The ribosomal silencing factor RsfS from Peptostreptococcaceae poses a problem of mixed chemistry. At this site, aromatic and aliphatic side chains from its strands and helices lie among polar loops and several carboxylates, so a binder has to cover a greasy surface while accommodating the charges around it.

Target sequence: MNELKTIISAIKDKLGENIVILDIKKVSTISEYFIIASADNERKVSAIAKNVEDEMKNISYFAYSKEGYDTQKWIVLDYGECIVHIFKNEERAFYDLERLWKDAPYIDIDTILA

Starting minibinder, 79 residues: MKVEELKKKLEKEMEEEAKKEGVDVEEVKKELEKEREVLEEYYEMFAKAKDPEDKPITEFLLRKAFDRTIERIAARRNQ

The predicted pose of the binder on its target:
Amino acid sequence: MNELKTIISAIKDKLGENIVILDIKKVSTISEYFIIASADNERKVSAIAKNVEDEMKNISYFAYSKEGYDTQKWIVLDYGECIVHIFKNEERAFYDLERLWKDAPYIDIDTILA
Amino acid sequence: MKVEELKKKLEKEMEEEAKKEGVDVEEVKKELEKEREVLEEYYEMFAKAKDPEDKPITEFLLRKAFDRTIERIAARRNQ
Repeated sequence: MNELKTIISAIKDKLGENIVILDIKKVSTISEYFIIASADNERKVSAIAKNVEDEMKNISYFAYSKEGYDTQKWIVLDYGECIVHIFKNEERAFYDLERLWKDAPYIDIDTILA
Repeated sequence: MKVEELKKKLEKEMEEEAKKEGVDVEEVKKELEKEREVLEEYYEMFAKAKDPEDKPITEFLLRKAFDRTIERIAARRNQ
């Protein structure tokens, strides 16, 4: 859970909104967790994603790949078992990524941060 | 690029990667069938992308799902 705590704290530090953690281990091979958050403009989206990278670097975790920094409307950071999605609010509603995982357990953010 | 073209491209890449890793392509297809519904939703997101620059993101998610499936099968063969 150290990765999750670091990711969530980094998102909160830059005022990421509506943070959700989906435990997708039983429903997908892609990773164990999706972390999804949003912000109301491209600059905030980028700042959140950069802070996640910085804080993960502090615990020696480096993204295997990154997508979306060109537009800053949907940035994906791939940490292997954790995939971080930072959306601009409009794009989050449009793609409705959470709908895909309706059967996946949500993890309580307060439990992670405690 | 159309969704059907993407499907053909990604299937070819998956077959090449599976062979490179010594993994049975049919076993990969069988495992991917278990999450077919999610994969089809990623293809739909590609097709309806609000911004063309979102297409590489959805393509990445598809490719990662394929690559992780190959990795997991390969890991089982090493046990």

Nothing was measured in the lab: every structure was predicted, and each effect was judged from the computed interface. The starting binder met the target with helices 2 and 3 and the loop between them.

## Mutant 1: Y42→D/L61→H

With Y42→D/L61→H, predicted affinity fell sharply. Y42 on helix 2 had rested against target L100, whereas aspartate only grazed target W101. On helix 3, histidine kept the leucine's contacts with target I30 and H85 but exchanged W74 for F34, L97 and W101. Polar groups probably suited this hydrophobic patch poorly, though neither change could be blamed alone.

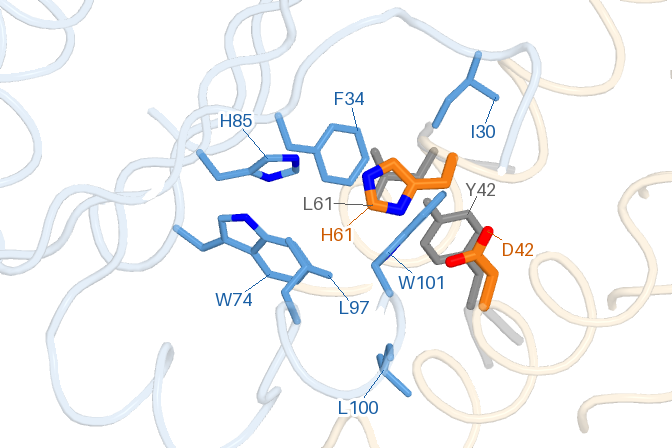
Y42→D/L61→H, with old side chains gray, new ones orange, and target residues including I30, W74, L100 and W101 blue. Here and below, any dashes link polar atoms that lie close in one sampled model; a bond that most other predictions lack is treated as absent in the text.

## Mutant 2: D54→P/F60→T/R68→Q

The helix 3 mutant D54→P/F60→T/R68→Q was predicted to bind far worse than the start. Originally, D54 hydrogen-bonded to target Y95, F60 covered target E67, V76 and D78, and R68 paired with target E81. The mutant could not be placed reliably, leaving no new contacts to interpret. Proline may have disturbed the helix, or threonine may have covered too little surface.

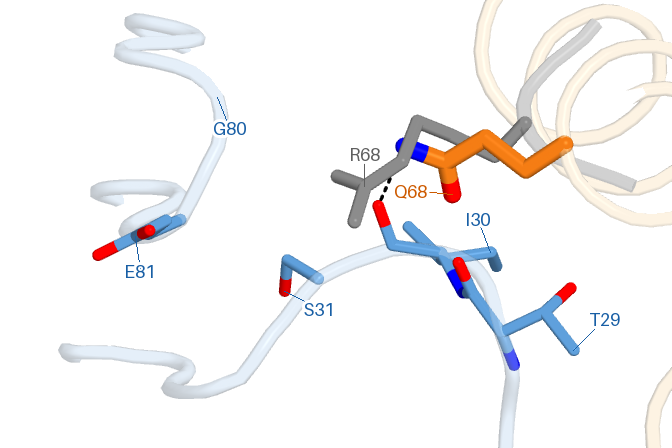
R68→Q, shown with target T29, I30, G80 and E81.

## Mutant 3: V38→L

V38→L, on helix 2, was expected to reduce affinity relative to the start. Both side chains touched target W101, while binder M45 gained target W74 and lost L100. Leucine's shape may have fitted less comfortably, but the contacts offered no clear explanation.

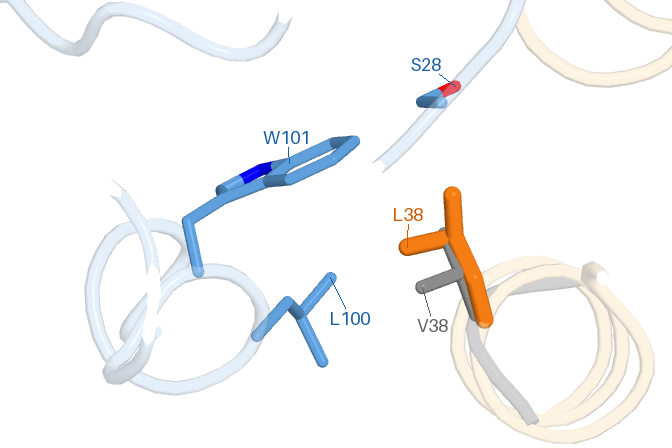
V38→L beside target S28, L100 and W101.

## Mutant 4: V38→I/Y42→F/K48→R

Predicted binding was stronger with V38→I/Y42→F/K48→R, and all three helix 2 changes were carried forward. Isoleucine reached target V27 as well as W101. Where tyrosine had met only target L100, phenylalanine nestled among I30, L97, L100 and W101. Arginine replaced lysine's packing against target F94 with a hydrogen bond to that residue's backbone. Shedding the hydroxyl plausibly let the ring settle into nonpolar surroundings, but the gain belonged to the three changes together.

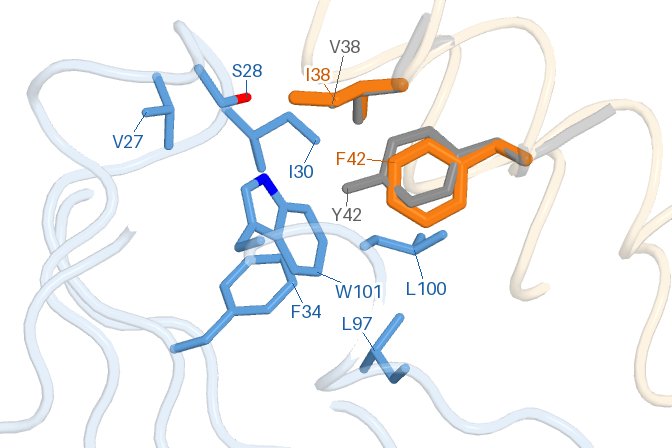
V38→I/Y42→F with target V27, I30, L97, L100 and W101.

## Mutant 5: D54→R

D54→R was predicted to be very harmful to the best design so far. Aspartate had lain against target W74 and Y95, hydrogen-bonding to the latter. Arginine left both for a salt bridge with target E91, which also put it near target K73. Its length or that repulsion may have outweighed the new ion pair.

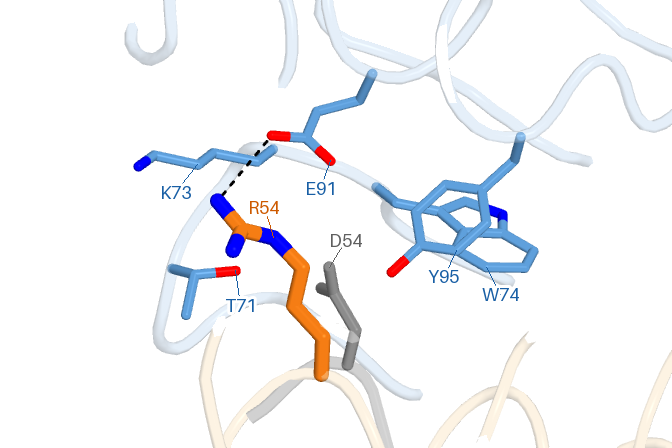
D54→R among target K73, W74, E91 and Y95.

## Mutant 6: R48→Y/R72→T

R48→Y/R72→T left predicted affinity about level and was not kept. Tyrosine gave up arginine's hydrogen bond to the target F94 backbone and only brushed that residue. On helix 3, threonine lost arginine's contact with target T29. Neither arginine seemed essential, although new contacts from binder R68 to target I30 and G80 may have compensated.

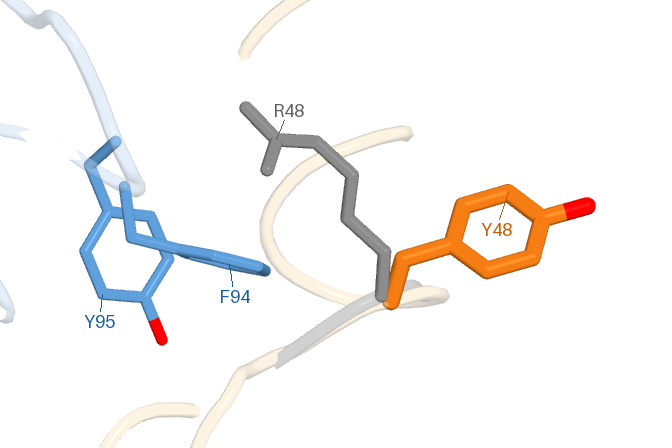
R48→Y next to target F94 and Y95.

## Mutant 7: R68→Q

On its own, R68→Q was predicted to be harmless, but brought no gain and was set aside. Glutamine stayed against target T29 while losing both the hydrogen bond to its backbone and the salt bridge to target E81. That ion pair apparently contributed little, which pointed toward the other changes as the trouble in mutant 2.

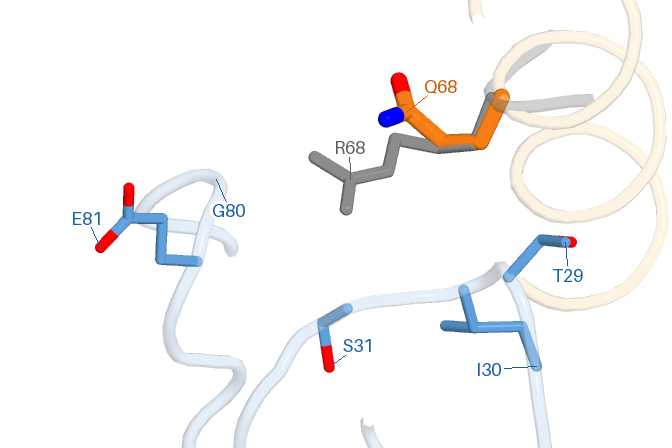
R68→Q alongside target T29, S31, G80 and E81.

## Mutant 8: P56→S

Predicted affinity rose with P56→S, making this the best design so far. Proline had only skimmed target E67, and serine made no lasting target contact. Nearby, however, binder E53 gained packing and a backbone hydrogen bond at target G68, and binder R48 bonded to the target Y95 backbone, although binder K50 lost some packing. The benefit was probably indirect: removing proline restores a backbone amide hydrogen and may have let the start of helix 3 sit differently.

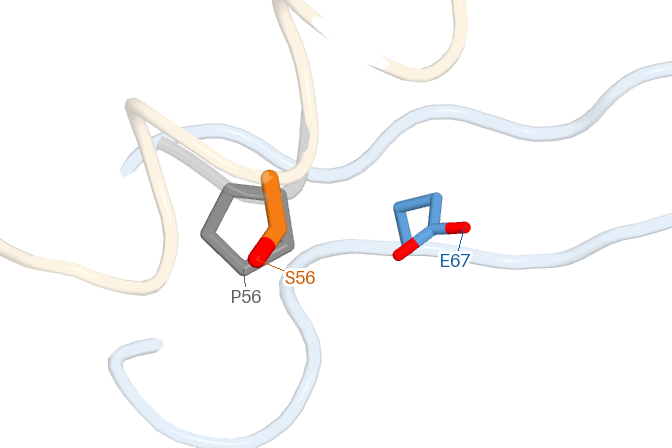
P56→S and target E67.

## Mutant 9: E41→G/A65→L

E41→G/A65→L was expected to enhance affinity, and both changes were retained. On helix 2, glycine largely surrendered glutamate's contact with target L100. On helix 3, alanine had touched target I30 and made a backbone hydrogen bond to target T29; leucine leaned against both residues. Fuller coverage of that loop was a reasonable explanation, but removing a carboxylate beside a target leucine could also have helped.

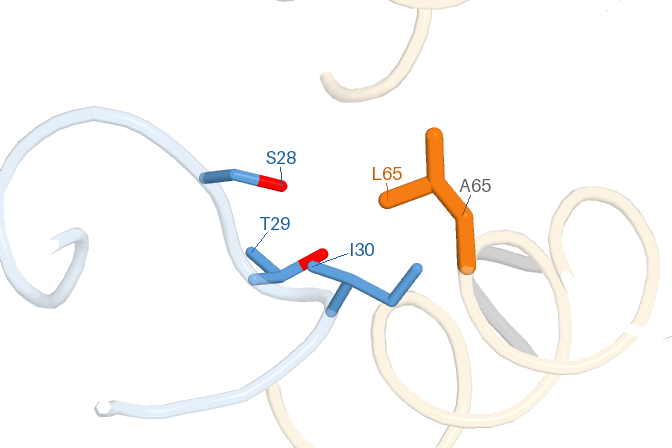
A65→L at target S28, T29 and I30.

## Mutant 10: I38→V

The reversion I38→V made little difference to predicted binding, so isoleucine stayed. Valine held on to target W101 but no longer reached V27. The extra methyl group thus seemed dispensable here, suggesting that the gain in mutant 4 owed more to its other changes.

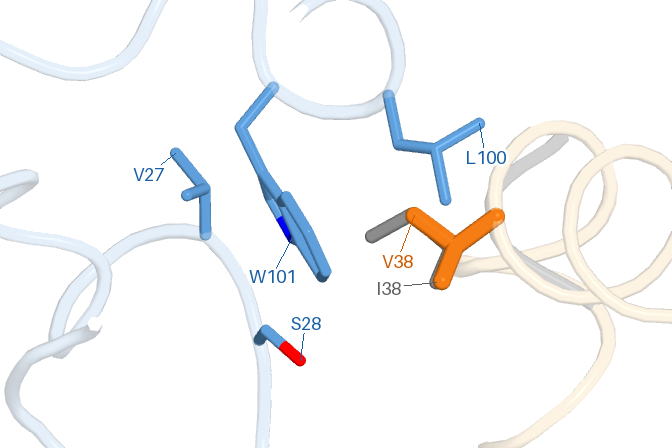
I38→V with target V27, S28, L100 and W101.

## Mutant 11: D51→E/E53→F

The D51→E/E53→F mutant was predicted to bind worse than the best design so far. In the binder's loop, aspartate had scarcely reached target T71, and glutamate gained a salt bridge to target K73. On helix 3, E53 had hydrogen-bonded to the target backbone from G68 through T71. Phenylalanine still lay against target D70 and T71 but could accept none of those bonds, which seemed the likelier source of the loss.

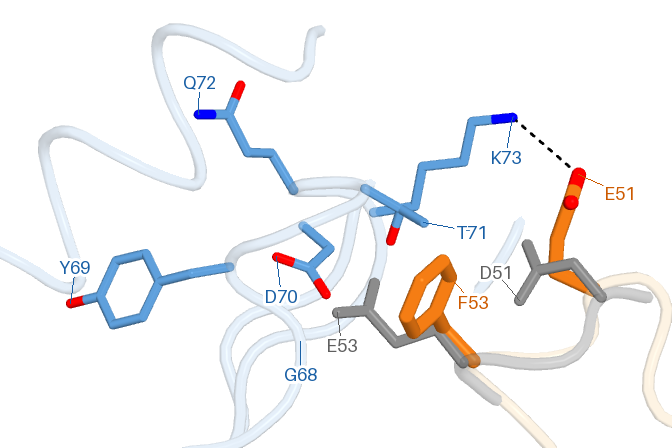
D51→E/E53→F along target residues G68 to K73.

## Mutant 12: R48→W/D51→L

Predicted affinity held roughly steady with R48→W/D51→L, which was not adopted. Tryptophan traded arginine's bond to the target F94 backbone for packing against F94 and R99. Leucine, like the aspartate before it, made only glancing contacts. Binder K50 lost its links to target E91, F94 and Y95, while binder E44 paired with target R99. This edge of the interface appeared able to swap one set of contacts for another.

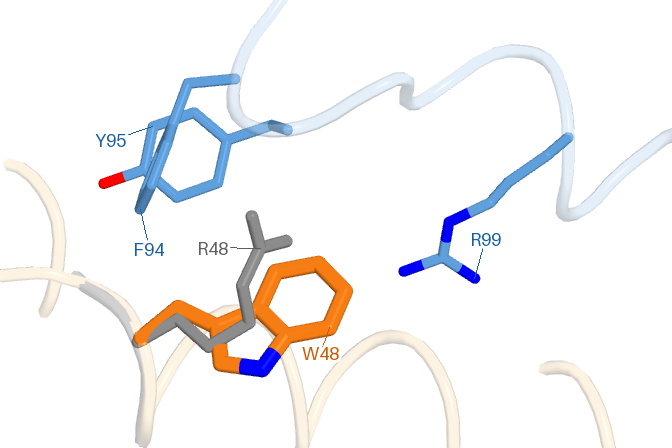
R48→W near target F94, Y95 and R99.

## Mutant 13: I38→E/D51→R

I38→E/D51→R was predicted to be about neutral and was left behind. Glutamate lost isoleucine's contact with target V27, kept W101, and hydrogen-bonded to target S28 in place of binder E35. Arginine reached beyond the old aspartate to pair with target E91, at the price of approaching target K73. Similar charge contacts had accompanied a large predicted loss at binder position 54, so the loop may simply have offered more room.

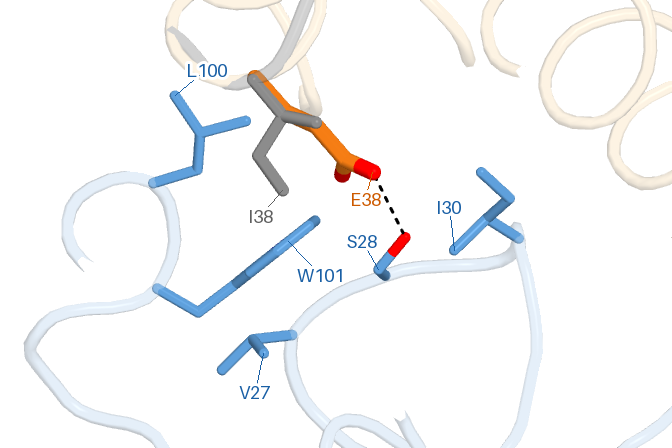
I38→E with target V27, S28 and W101.

## Mutant 14: E53→Y/L61→G/L65→N

Predicted binding was much weaker after E53→Y/L61→G/L65→N. Tyrosine touched target D70 and T71 without glutamate's hydrogen bonds. Glycine all but vacated leucine's place against target I30, W74 and H85, and asparagine traded packing on target T29 and I30 for a hydrogen bond to S28. Any of these losses along helix 3 could have mattered, as could glycine's tendency to loosen a helix.

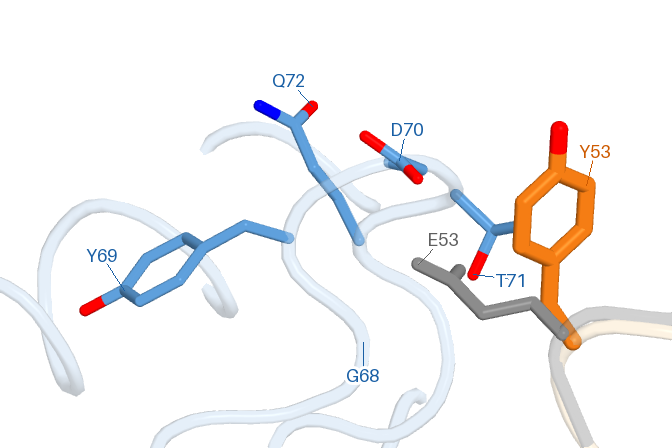
E53→Y beside the target loop from G68 to Q72.

## Mutant 15: F42→W/D54→Q/L61→Y

F42→W/D54→Q/L61→Y was expected to reduce affinity greatly. Glutamine preserved aspartate's contacts with target W74 and Y95. Tryptophan kept target L100 but left I30 and W101 for F34, W74 and L97, while tyrosine lost leucine's contact with target W74 and reached V76 and I83. Two enlarged side chains may have crowded the hydrophobic centre, although their effects were not separated.

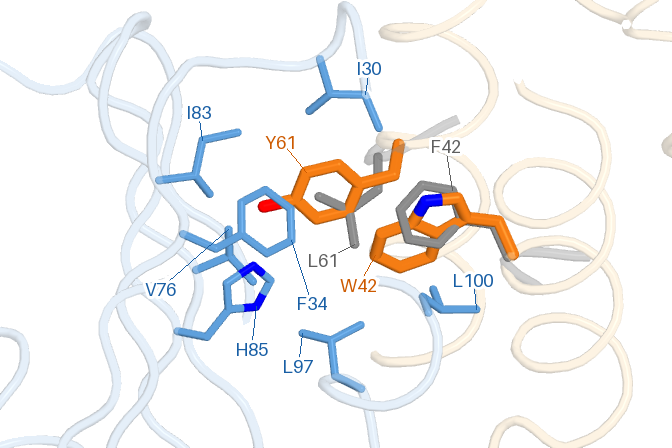
F42→W/L61→Y among target I30, F34, V76, H85 and L100.

## Mutant 16: D54→G

With D54→G, predicted affinity was essentially unchanged, and aspartate was retained. Glycine lost the packing against target W74 and the hydrogen bond to target Y95, while binder A49 picked up contact with that tyrosine. Since the aspartate's contacts could be spared, the predicted harm from D54→R more likely came from the bulk or charge that arginine introduced.

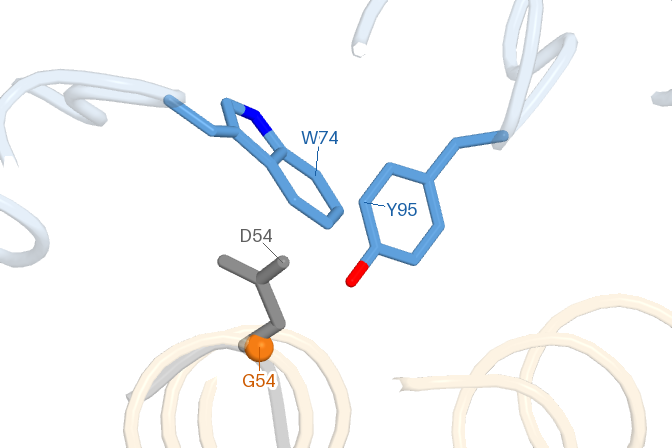
D54→G with target W74 and Y95.

## The final design

The overall best was mutant 9, which carried V38→I/E41→G/Y42→F/K48→R/P56→S/A65→L. It was predicted to bind far better than the start, with a confidently modelled interface.

Final sequence: MKVEELKKKLEKEMEEEAKKEGVDVEEVKKELEKEREILEGFYEMFARAKDPEDKSITEFLLRKLFDRTIERIAARRNQ

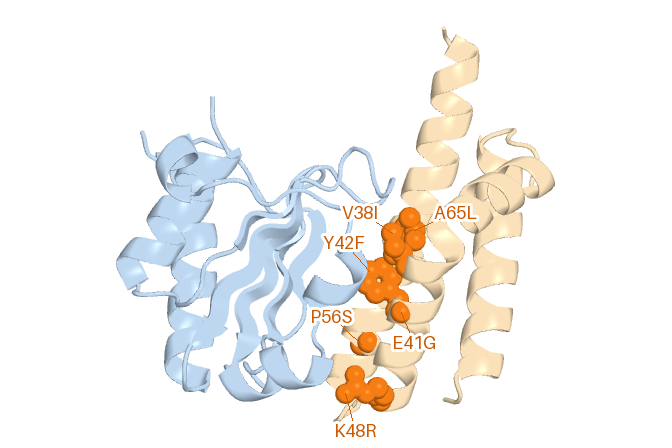
The final complex, with the target pale blue, the binder pale orange, and side chains that differ from the start as orange spheres.

The predictions favor a hydrophobic centre of moderate bulk: binder F42 against target I30, L100 and W101, binder L61 against target I30, W74 and H85, and binder L65 over target T29 and I30. Beside it, they favor a hydrogen-bond acceptor such as glutamate at binder position 53, facing the backbone of the target's G68 to T71 loop. These preferences were inferred from combined changes; only the benefit of serine over proline at binder position 56 was isolated.

Binder positions 48, 51, 68 and 72 were more forgiving, and position 38 accepted valine, isoleucine or glutamate, though leucine was disfavored in the starting design. The predictions argue against arginine at binder position 54 and, less certainly, against aromatics at 53 and polar, tiny or oversized residues in the centre. An added salt bridge was no guarantee of stronger predicted binding.